Client: The target is a four helix bundle protein from Candidatus Curtissbacteria: MIYDVTDLDVYNRALKALNLVYRLEKQIPNSHYRLAIQLTSAAEGIPAHIAEGFAKRRSIKEWRRYLDIAMGSSDETITQARAINVLSDHFVKIDKNLCNQVTSEYKIISKQLNKLKNNWVDYYKKI

The starting nanobody, numbered sequentially along the chain, is: QVQLVESGGGLVQPGRSLRLSCAASGYSIMFARSAWYRQAPGKQRELVASITFLGDTDYADSVKGRFTISRDNGKNTVYLQMNSLKPEDTAVYYCNVGHNKYWGQGTQVTVSS

Co-folded model of the target and the binder:
Amino acid sequence: MIYDVTDLDVYNRALKALNLVYRLEKQIPNSHYRLAIQLTSAAEGIPAHIAEGFAKRRSIKEWRRYLDIAMGSSDETITQARAINVLSDHFVKIDKNLCNQVTSEYKIISKQLNKLKNNWVDYYKKI
Amino acid sequence: QVQLVESGGGLVQPGRSLRLSCAASGYSIMFARSAWYRQAPGKQRELVASITFLGDTDYADSVKGRFTISRDNGKNTVYLQMNSLKPEDTAVYYCNVGHNKYWGQGTQVTVSS
């Protein structure tokens, strides 16, 4: 039985992945601070949407809706990391390998969110 | 209550094999990360092997090719197959589920001639 959102693999992975995102954020020049904000907002949204959907999981439609929203935030994080990868052609401080690590990690997170959405069976039973 | 019960430890000679089992009750491992850790006397607890809920595995360099983590969702059980055991593998082995949330009491593995 799953009691807490912290019991879900993808939730913990999304939290740990923020370390990569904050490392990349620090490399973004002040002239492009909007990309830095967009990256971190999208990435931070993923565990938040999972937690909100989990709280509402008695409704399978609501749970799946929030998992879809989390997947959207994960895809946005990937797109922002790709934009920063392009920016790295103009700013040597931006590490292309770190951009690729972010992209790769959030592709895995998107796969985990999709699998969770499609295979969720409600093990919680109210008495 | 969530309980993790390890079994399969013991004293074996170098080069032999052991299979550790970790049976979970009160907790479903289906959507969780599962792992085995070990702690030798005087050393810090170290990750040995992990498996994601998708089935992706990862191993410490010292055990790659010799140890295999697996799970059976139907039996709610996590396994560690340990082949080609060395004296350096001597430790208490701990089952972990839920990203360091739930721990077993440990099972002793001793590899000695």

Consultant: Every structure and binding effect here is a computed prediction, presumably a reasonable guess, but never a measurement.

Client: The first round changes the binder's alanine 32 to tyrosine, arginine 33 to serine and threonine 52 to tryptophan. All three only graze the target, around its Asp9. Would you expect this to destabilise the complex?

Consultant: Yes, it is likely destabilised, and no reliable pose emerges. Two large rings may crowd the interface, though no single mutation can be blamed.

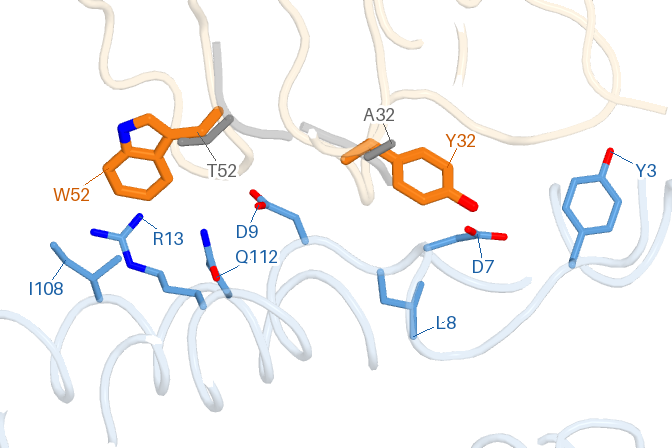
Threonine 52 to tryptophan and alanine 32 to tyrosine near target Asp7, Asp9 and Gln112, with old side chains gray, new ones orange and target residues blue. Dashes in these pictures mark polar contacts in a single prediction; the discussion ignores those that don't recur across predictions.

Client: Next come tyrosine 27 to arginine, phenylalanine 31 to threonine and leucine 54 to asparagine. Tyr27 rests on target Asp7, Phe31 on target Leu8, Leu116, Asn119, Trp120 and Tyr123, and Leu54 on target Gln112 and Lys115. Does this undermine what the starting design does well?

Consultant: Yes, it is predicted to, and the binder's placement becomes uncertain. Threonine probably cannot fill Phe31's largely hydrophobic site, but the other mutations may contribute.

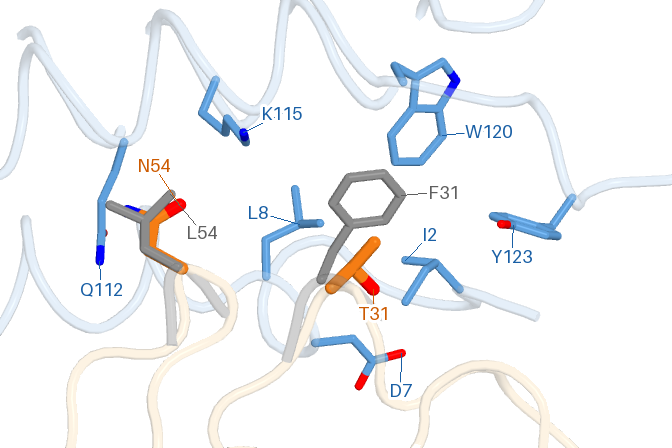
Phenylalanine 31 to threonine and leucine 54 to asparagine, overlaid on the earlier pose, near target Leu8, Trp120 and Gln112.

Client: In CDR3, the third binding loop, Lys101 forms salt bridges with target Asp4 and Asp7 and a hydrogen bond with target Thr6. Give me a call on lysine 101 to phenylalanine: keep, cut or indifferent?

Consultant: Cut; predicted binding worsens, with no dependable pose. A phenyl ring offers neither charge nor a hydrogen bond donor, which this acidic patch seems to need.

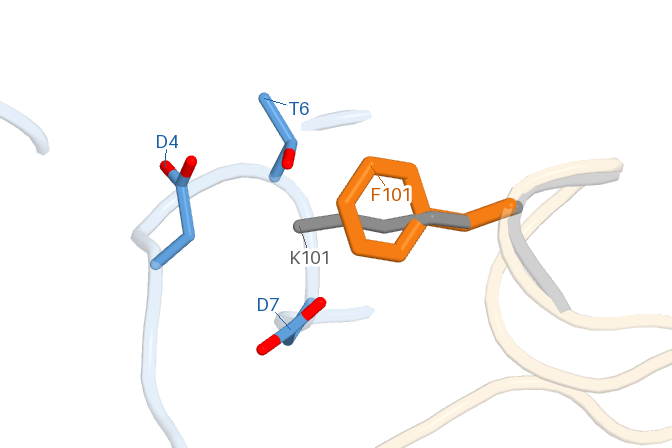
Lysine 101 to phenylalanine, overlaid on the earlier pose, beside target Asp4, Thr6 and Asp7.

Client: Take phenylalanine 31 to leucine, threonine 52 to aspartate and lysine 101 to glutamate, at the hydrophobic site, near target Asp9 and at the acidic patch respectively. Do they do anything to binding?

Consultant: Yes, they are predicted to weaken it, leaving the pose unresolved. The new negative charges may repel the target's aspartates, and leucine covers less surface than phenylalanine.

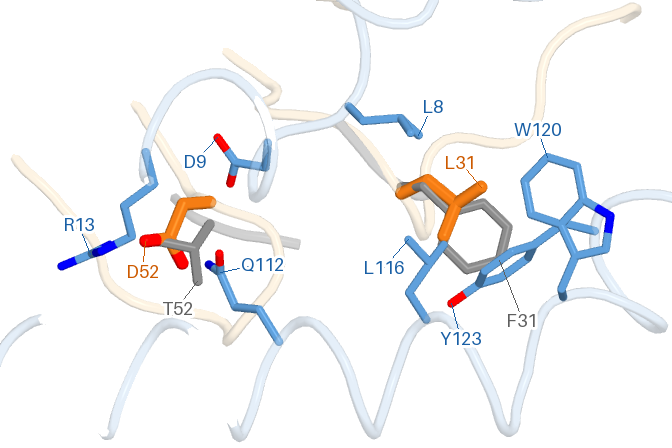
Phenylalanine 31 to leucine and threonine 52 to aspartate near target Leu8, Asp9 and Trp120.

Client: Gly98 in CDR3 just brushes target Thr6. Would you expect glycine 98 to lysine to destabilise the complex?

Consultant: Yes, it is likely destabilised, and there is no trustworthy pose. Positive charge looks attractive near aspartates, but there may be no room for so long a side chain.

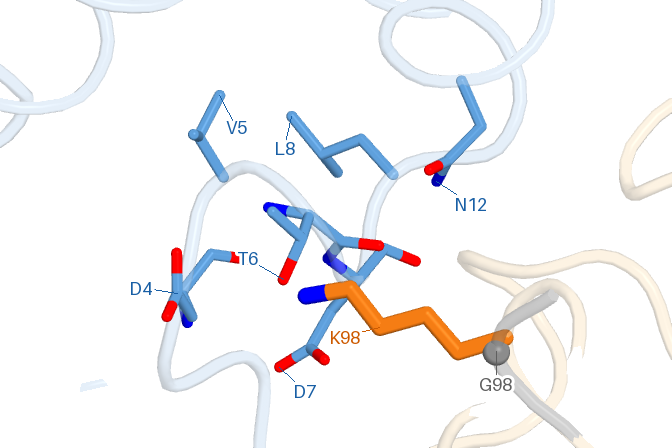
Glycine 98 to lysine, overlaid on the earlier pose, near target Thr6, Asp7 and Asn12.

Client: The binder's Tyr102 lightly touches target Asp7. Does tyrosine 102 to phenylalanine undermine what already works?

Consultant: Yes, in the prediction it does, and the pose becomes unreliable. Only a hydroxyl is removed. It might favor the nearby aspartate, but such faint contact doesn't explain the loss.

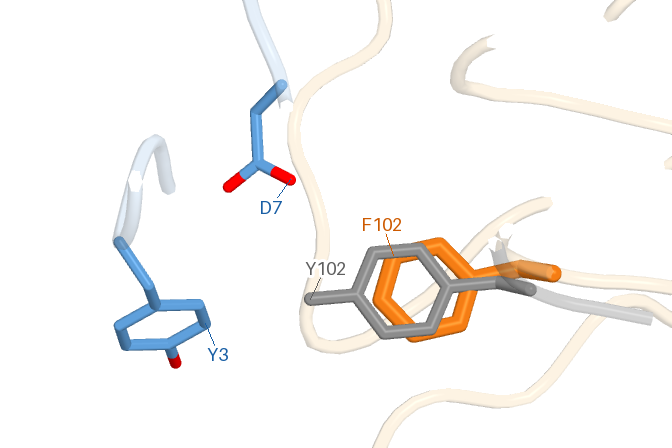
Tyrosine 102 to phenylalanine near target Tyr3 and Asp7.

Client: His99 in CDR3 hydrogen bonds to target Asp9 and lies against target Asn12. Histidine 99 to arginine: keep, cut or indifferent?

Consultant: Cut; computed binding worsens, without a settled pose. Arginine can pair with aspartate, but the compact histidine presumably places its donor at a better distance.

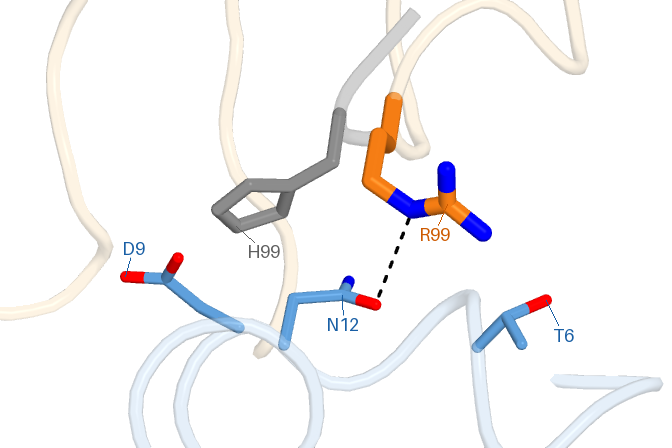
Histidine 99 to arginine near target Thr6, Asp9 and Asn12.

Client: Ala32 in CDR1 skims target Asp7 and Asp9. Does alanine 32 to leucine do anything to binding?

Consultant: Yes, it is expected to weaken it, and no convincing pose appears. Leucine's branched end may fit poorly here.

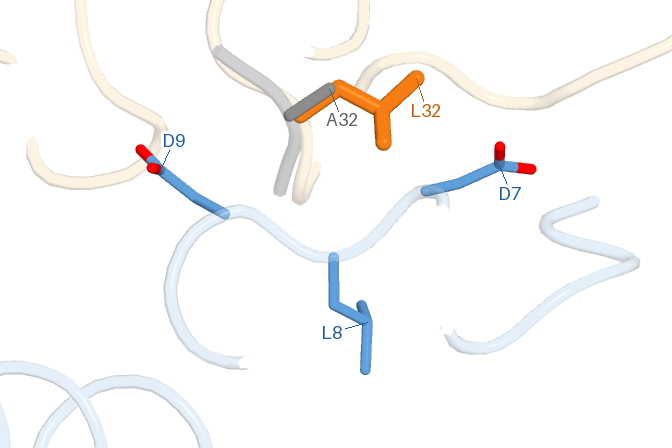
Alanine 32 to leucine beside target Asp7, Leu8 and Asp9.

Client: At that same lightly touching position, would you expect alanine 32 to methionine to destabilise the complex?

Consultant: No, the complex is likely stabilised, and this becomes the best design so far. Met32 packs against target Tyr3 and Asp7. The binder's Tyr27 shifts from Asp7 to target Met1 and Tyr3, while its Tyr102 settles against Asp7. Methionine is about leucine's size, so its flexible, unbranched shape probably makes the difference.

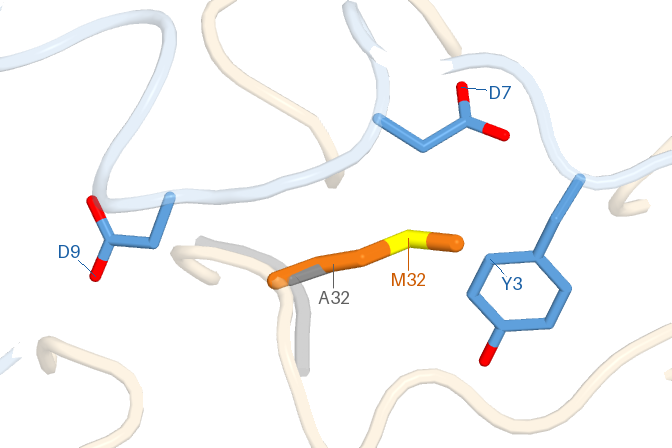
Alanine 32 to methionine near target Tyr3, Asp7 and Asp9.

Client: On that design, consider tyrosine 27 to arginine, serine 28 to isoleucine and methionine 32 to aspartate. Tyr27 covers the target's first three residues and hydrogen bonds to its Ile2 backbone, Ser28 grazes its Tyr3 and Tyr123, and Met32 meets its Tyr3 and Asp7. Does this undermine the best design so far?

Consultant: Yes, the predicted loss is large, with no credible pose. Two packing side chains become charged, and an aspartate at 32 could repel target Asp7.

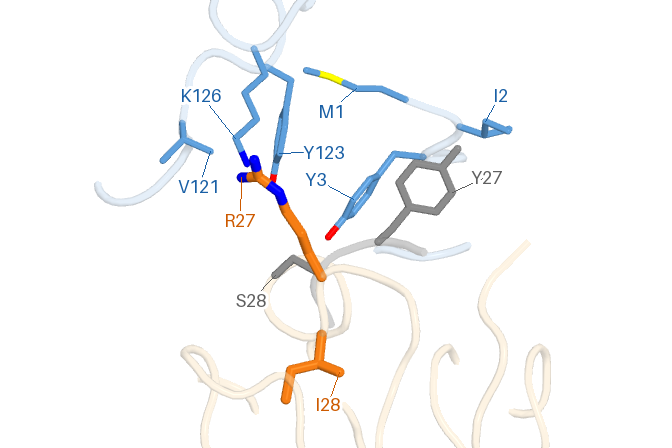
Tyrosine 27 to arginine and serine 28 to isoleucine, overlaid on the earlier pose, near target Met1, Tyr3 and Tyr123.

Client: Now serine 28 to leucine, isoleucine 29 to valine and methionine 32 to tyrosine. Ile29 has no lasting target contact, and the other two sit as before. Keep, cut or indifferent?

Consultant: Cut; modelled binding worsens sharply and the pose is undetermined. A rigid ring may not fit where methionine does, although this round doesn't isolate it.

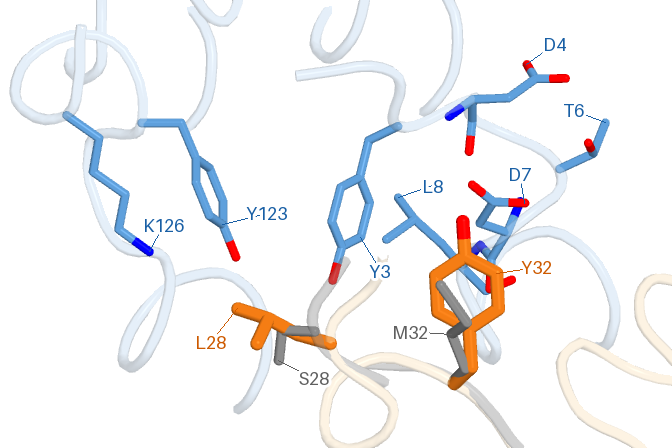
Methionine 32 to tyrosine and serine 28 to leucine, overlaid on the earlier pose, near target Tyr3, Asp7 and Tyr123.

Client: The binder's Gly98 now grazes target Thr6, Asp7 and Asn12. Does glycine 98 to alanine do anything to binding?

Consultant: Yes, it is predicted to strengthen it, so Ala98 joins Met32 in the best design so far. The methyl group packs on target Asp7. It plausibly fills a gap too small for lysine, and may also stiffen the loop.

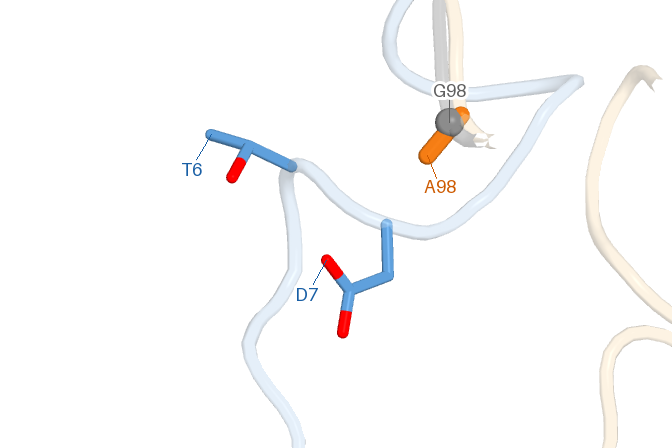
Glycine 98 to alanine beside target Thr6 and Asp7.

Client: Then come serine 28 to proline, arginine 33 to histidine and phenylalanine 53 to alanine. Ser28 now rests on target Tyr123 and Arg33 on target Asp9. Phe53, in CDR2, contacts target Asp9, Gln112, Lys115 and Leu116, with a backbone hydrogen bond to Asp9. Would you expect destabilisation?

Consultant: No, the complex is likely stabilised, and all three are carried forward. Pro28 stays on Tyr123, while His33 only brushes Asp9. Ala53 gives up the ring's packing, but its backbone now bonds to both Asp9 and Lys115. The binder's Tyr27 leaves the target's first residues to hydrogen bond with target Asp7, Met32 loses target Tyr3, and framework Arg71 comes near the like-charged Lys115. Alanine may let CDR2 sit closer and proline may brace CDR1, but the credit cannot be divided.

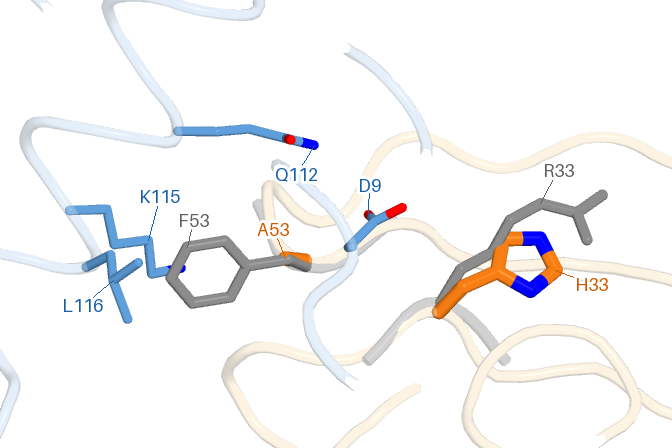
Phenylalanine 53 to alanine and arginine 33 to histidine near target Asp9, Gln112, Lys115 and Leu116.

Client: Consider glycine 26 to proline, alanine 53 to valine and lysine 101 to isoleucine. Gly26 skims target Met1, Ala53 makes those backbone bonds, and Lys101 holds target Thr6 and Asp7. Does this undermine the best design so far?

Consultant: Yes, severely by the prediction, and no firm pose remains. Losing the lysine's salt bridge is a reasonable suspect, given the phenylalanine result there. Valine could also crowd CDR2, or proline distort CDR1.

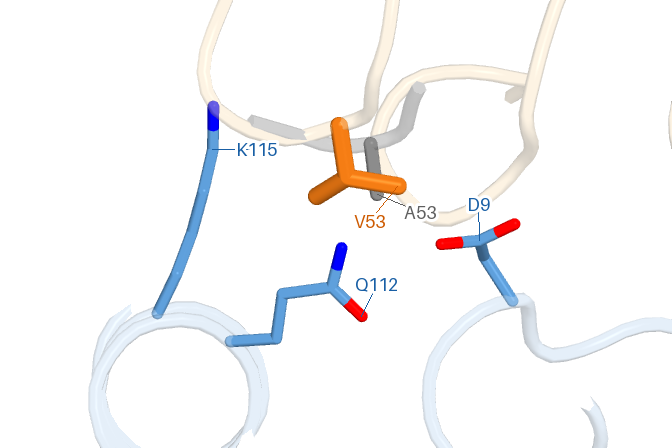
Alanine 53 to valine near target Asp9, Gln112 and Lys115.

Client: Give me a call on methionine 30 to arginine, histidine 33 to arginine and asparagine 100 to glycine. Met30 lies on target Asn119, His33 brushes target Asp9, and Asn100 has no steady partner.

Consultant: Cut; predicted binding worsens. Arg30 adds a hydrogen bond to Asn119, Arg33 only grazes Asp9, and Gly100 stays clear. The binder's Ala53 loses its bond to target Lys115, which may outweigh both the new bond and Arg71's move away from that lysine.

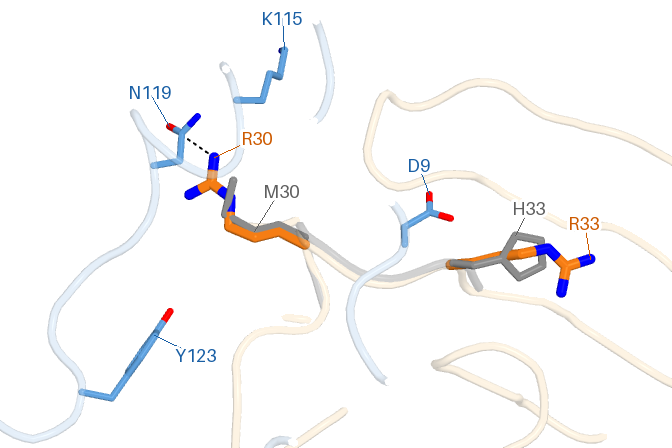
Methionine 30 to arginine and histidine 33 to arginine near target Asp9, Lys115, Asn119 and Tyr123.

Client: Gly55 in CDR2 makes no steady target contact. Does glycine 55 to aspartate do anything to binding?

Consultant: Not really, it is predicted to be neutral and isn't carried forward. The aspartate finds no partner either, so its charge probably matters little.

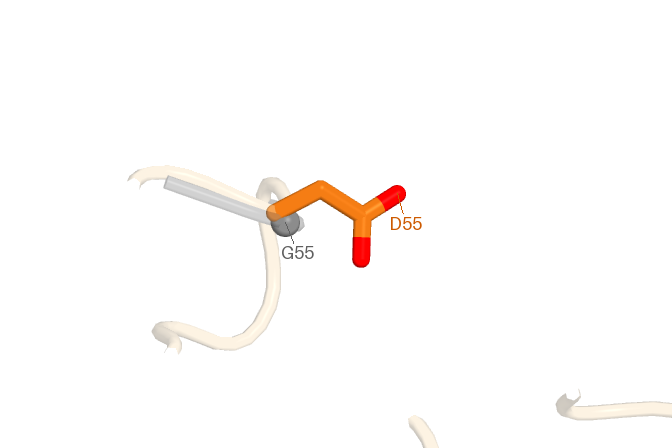
Glycine 55 to aspartate, with no target residue close enough to draw.

Client: Would you expect glycine 26 to serine, where CDR1 skims target Met1, to destabilise the complex?

Consultant: No, stability likely stays about the same, and glycine remains. Serine touches Met1 just as faintly, suggesting this edge of the interface contributes little.

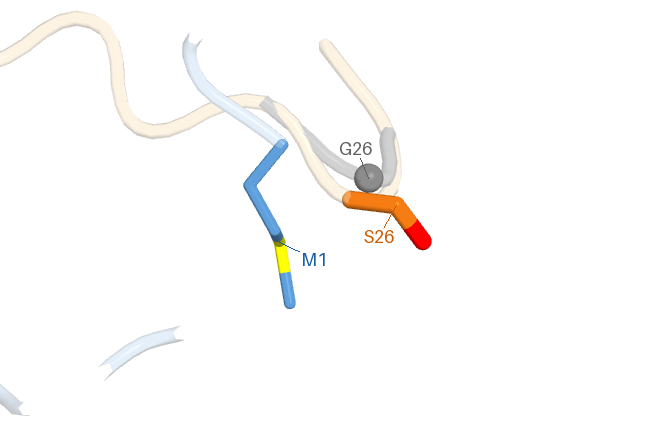
Glycine 26 to serine beside target Met1.

Client: The binder's Asn100 sits between His99 and Lys101 without a steady contact of its own. Does asparagine 100 to glutamate undermine the best design so far?

Consultant: No, it keeps pace in the prediction, so asparagine stays. Glutamate also makes no lasting contact, presumably keeping its charge away from the target's aspartates.

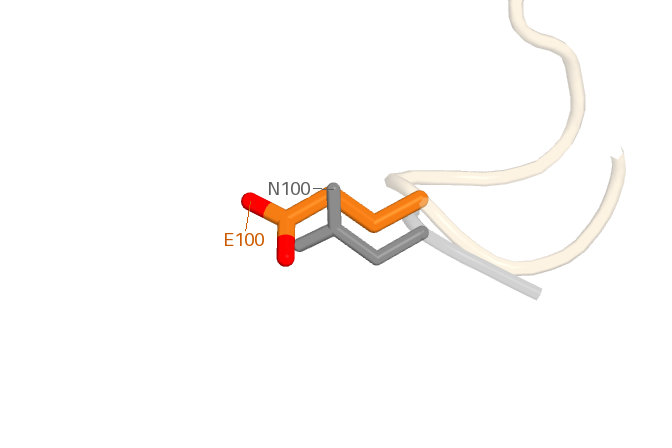
Asparagine 100 to glutamate, with no target residue near enough to show.

Client: Take alanine 53 to serine, leucine 54 to glycine and histidine 99 to phenylalanine. Ala53 bonds to target Asp9 and Lys115, Leu54 packs on target Lys111, Gln112 and Lys115, and His99 bonds to Asp9. Keep, cut or indifferent?

Consultant: Cut; computed binding worsens greatly. Ser53 keeps the backbone bonds and adds another to Asp9. However, Gly54 hardly reaches the helix, and Phe99 lies against target Asp9 and Asn12 without hydrogen bonding. Those losses probably outweigh the gain.

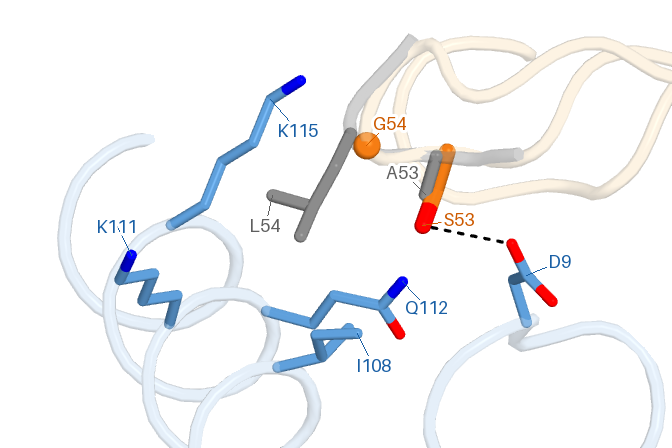
Alanine 53 to serine and leucine 54 to glycine near target Asp9, Lys111, Gln112 and Lys115.

Client: Which design is best overall?

Consultant: The one carrying Pro28, Met32, His33, Ala53 and Ala98. It is predicted to bind far better than the start, with moderate confidence in its interface.

Its sequence is: QVQLVESGGGLVQPGRSLRLSCAASGYPIMFMHSAWYRQAPGKQRELVASITALGDTDYADSVKGRFTISRDNGKNTVYLQMNSLKPEDTAVYYCNVAHNKYWGQGTQVTVSS

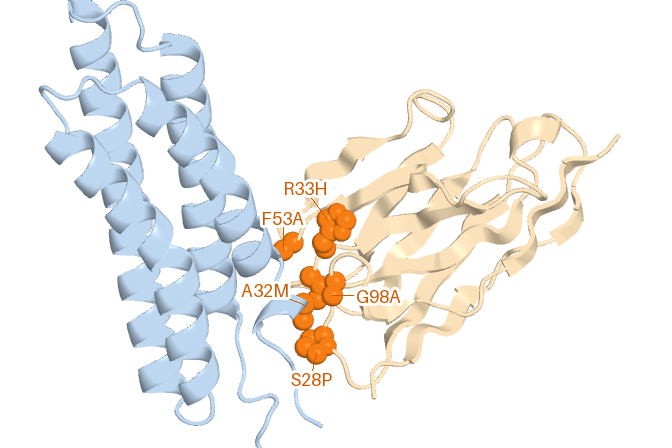
The whole final complex, with the target pale blue, the binder pale orange and side chains that differ from the start as orange spheres.

Client: What does this target want from a binder?

Consultant: The predictions favor polar partners around its Asp7 and Asp9. The binder's Lys101 gives Asp7 a salt bridge, Tyr27 and Tyr102 give it hydrogen bonds, and flexible Met32 and small Ala98 pack against it. Asp9 takes hydrogen bonds from the binder's His99 and the backbones of Phe31 and Ala53.

They also favor nonpolar cover along the neighboring helix: binder Phe31 against target Leu116, Asn119, Trp120 and Tyr123, flanked by Pro28 and Met30, and binder Leu54 against target Lys111, Gln112 and Lys115. The support for these comes from contacts and combined mutations, so it is less direct. Binder positions 26, 55 and 100 each tolerate the polar replacement tried alone.

In the binder, the predictions argue against leucine at 32, lysine at 98, arginine at 99, and phenylalanine at 101 or 102. Even on this acidic surface, positive charge seems to help only where the side chain fits.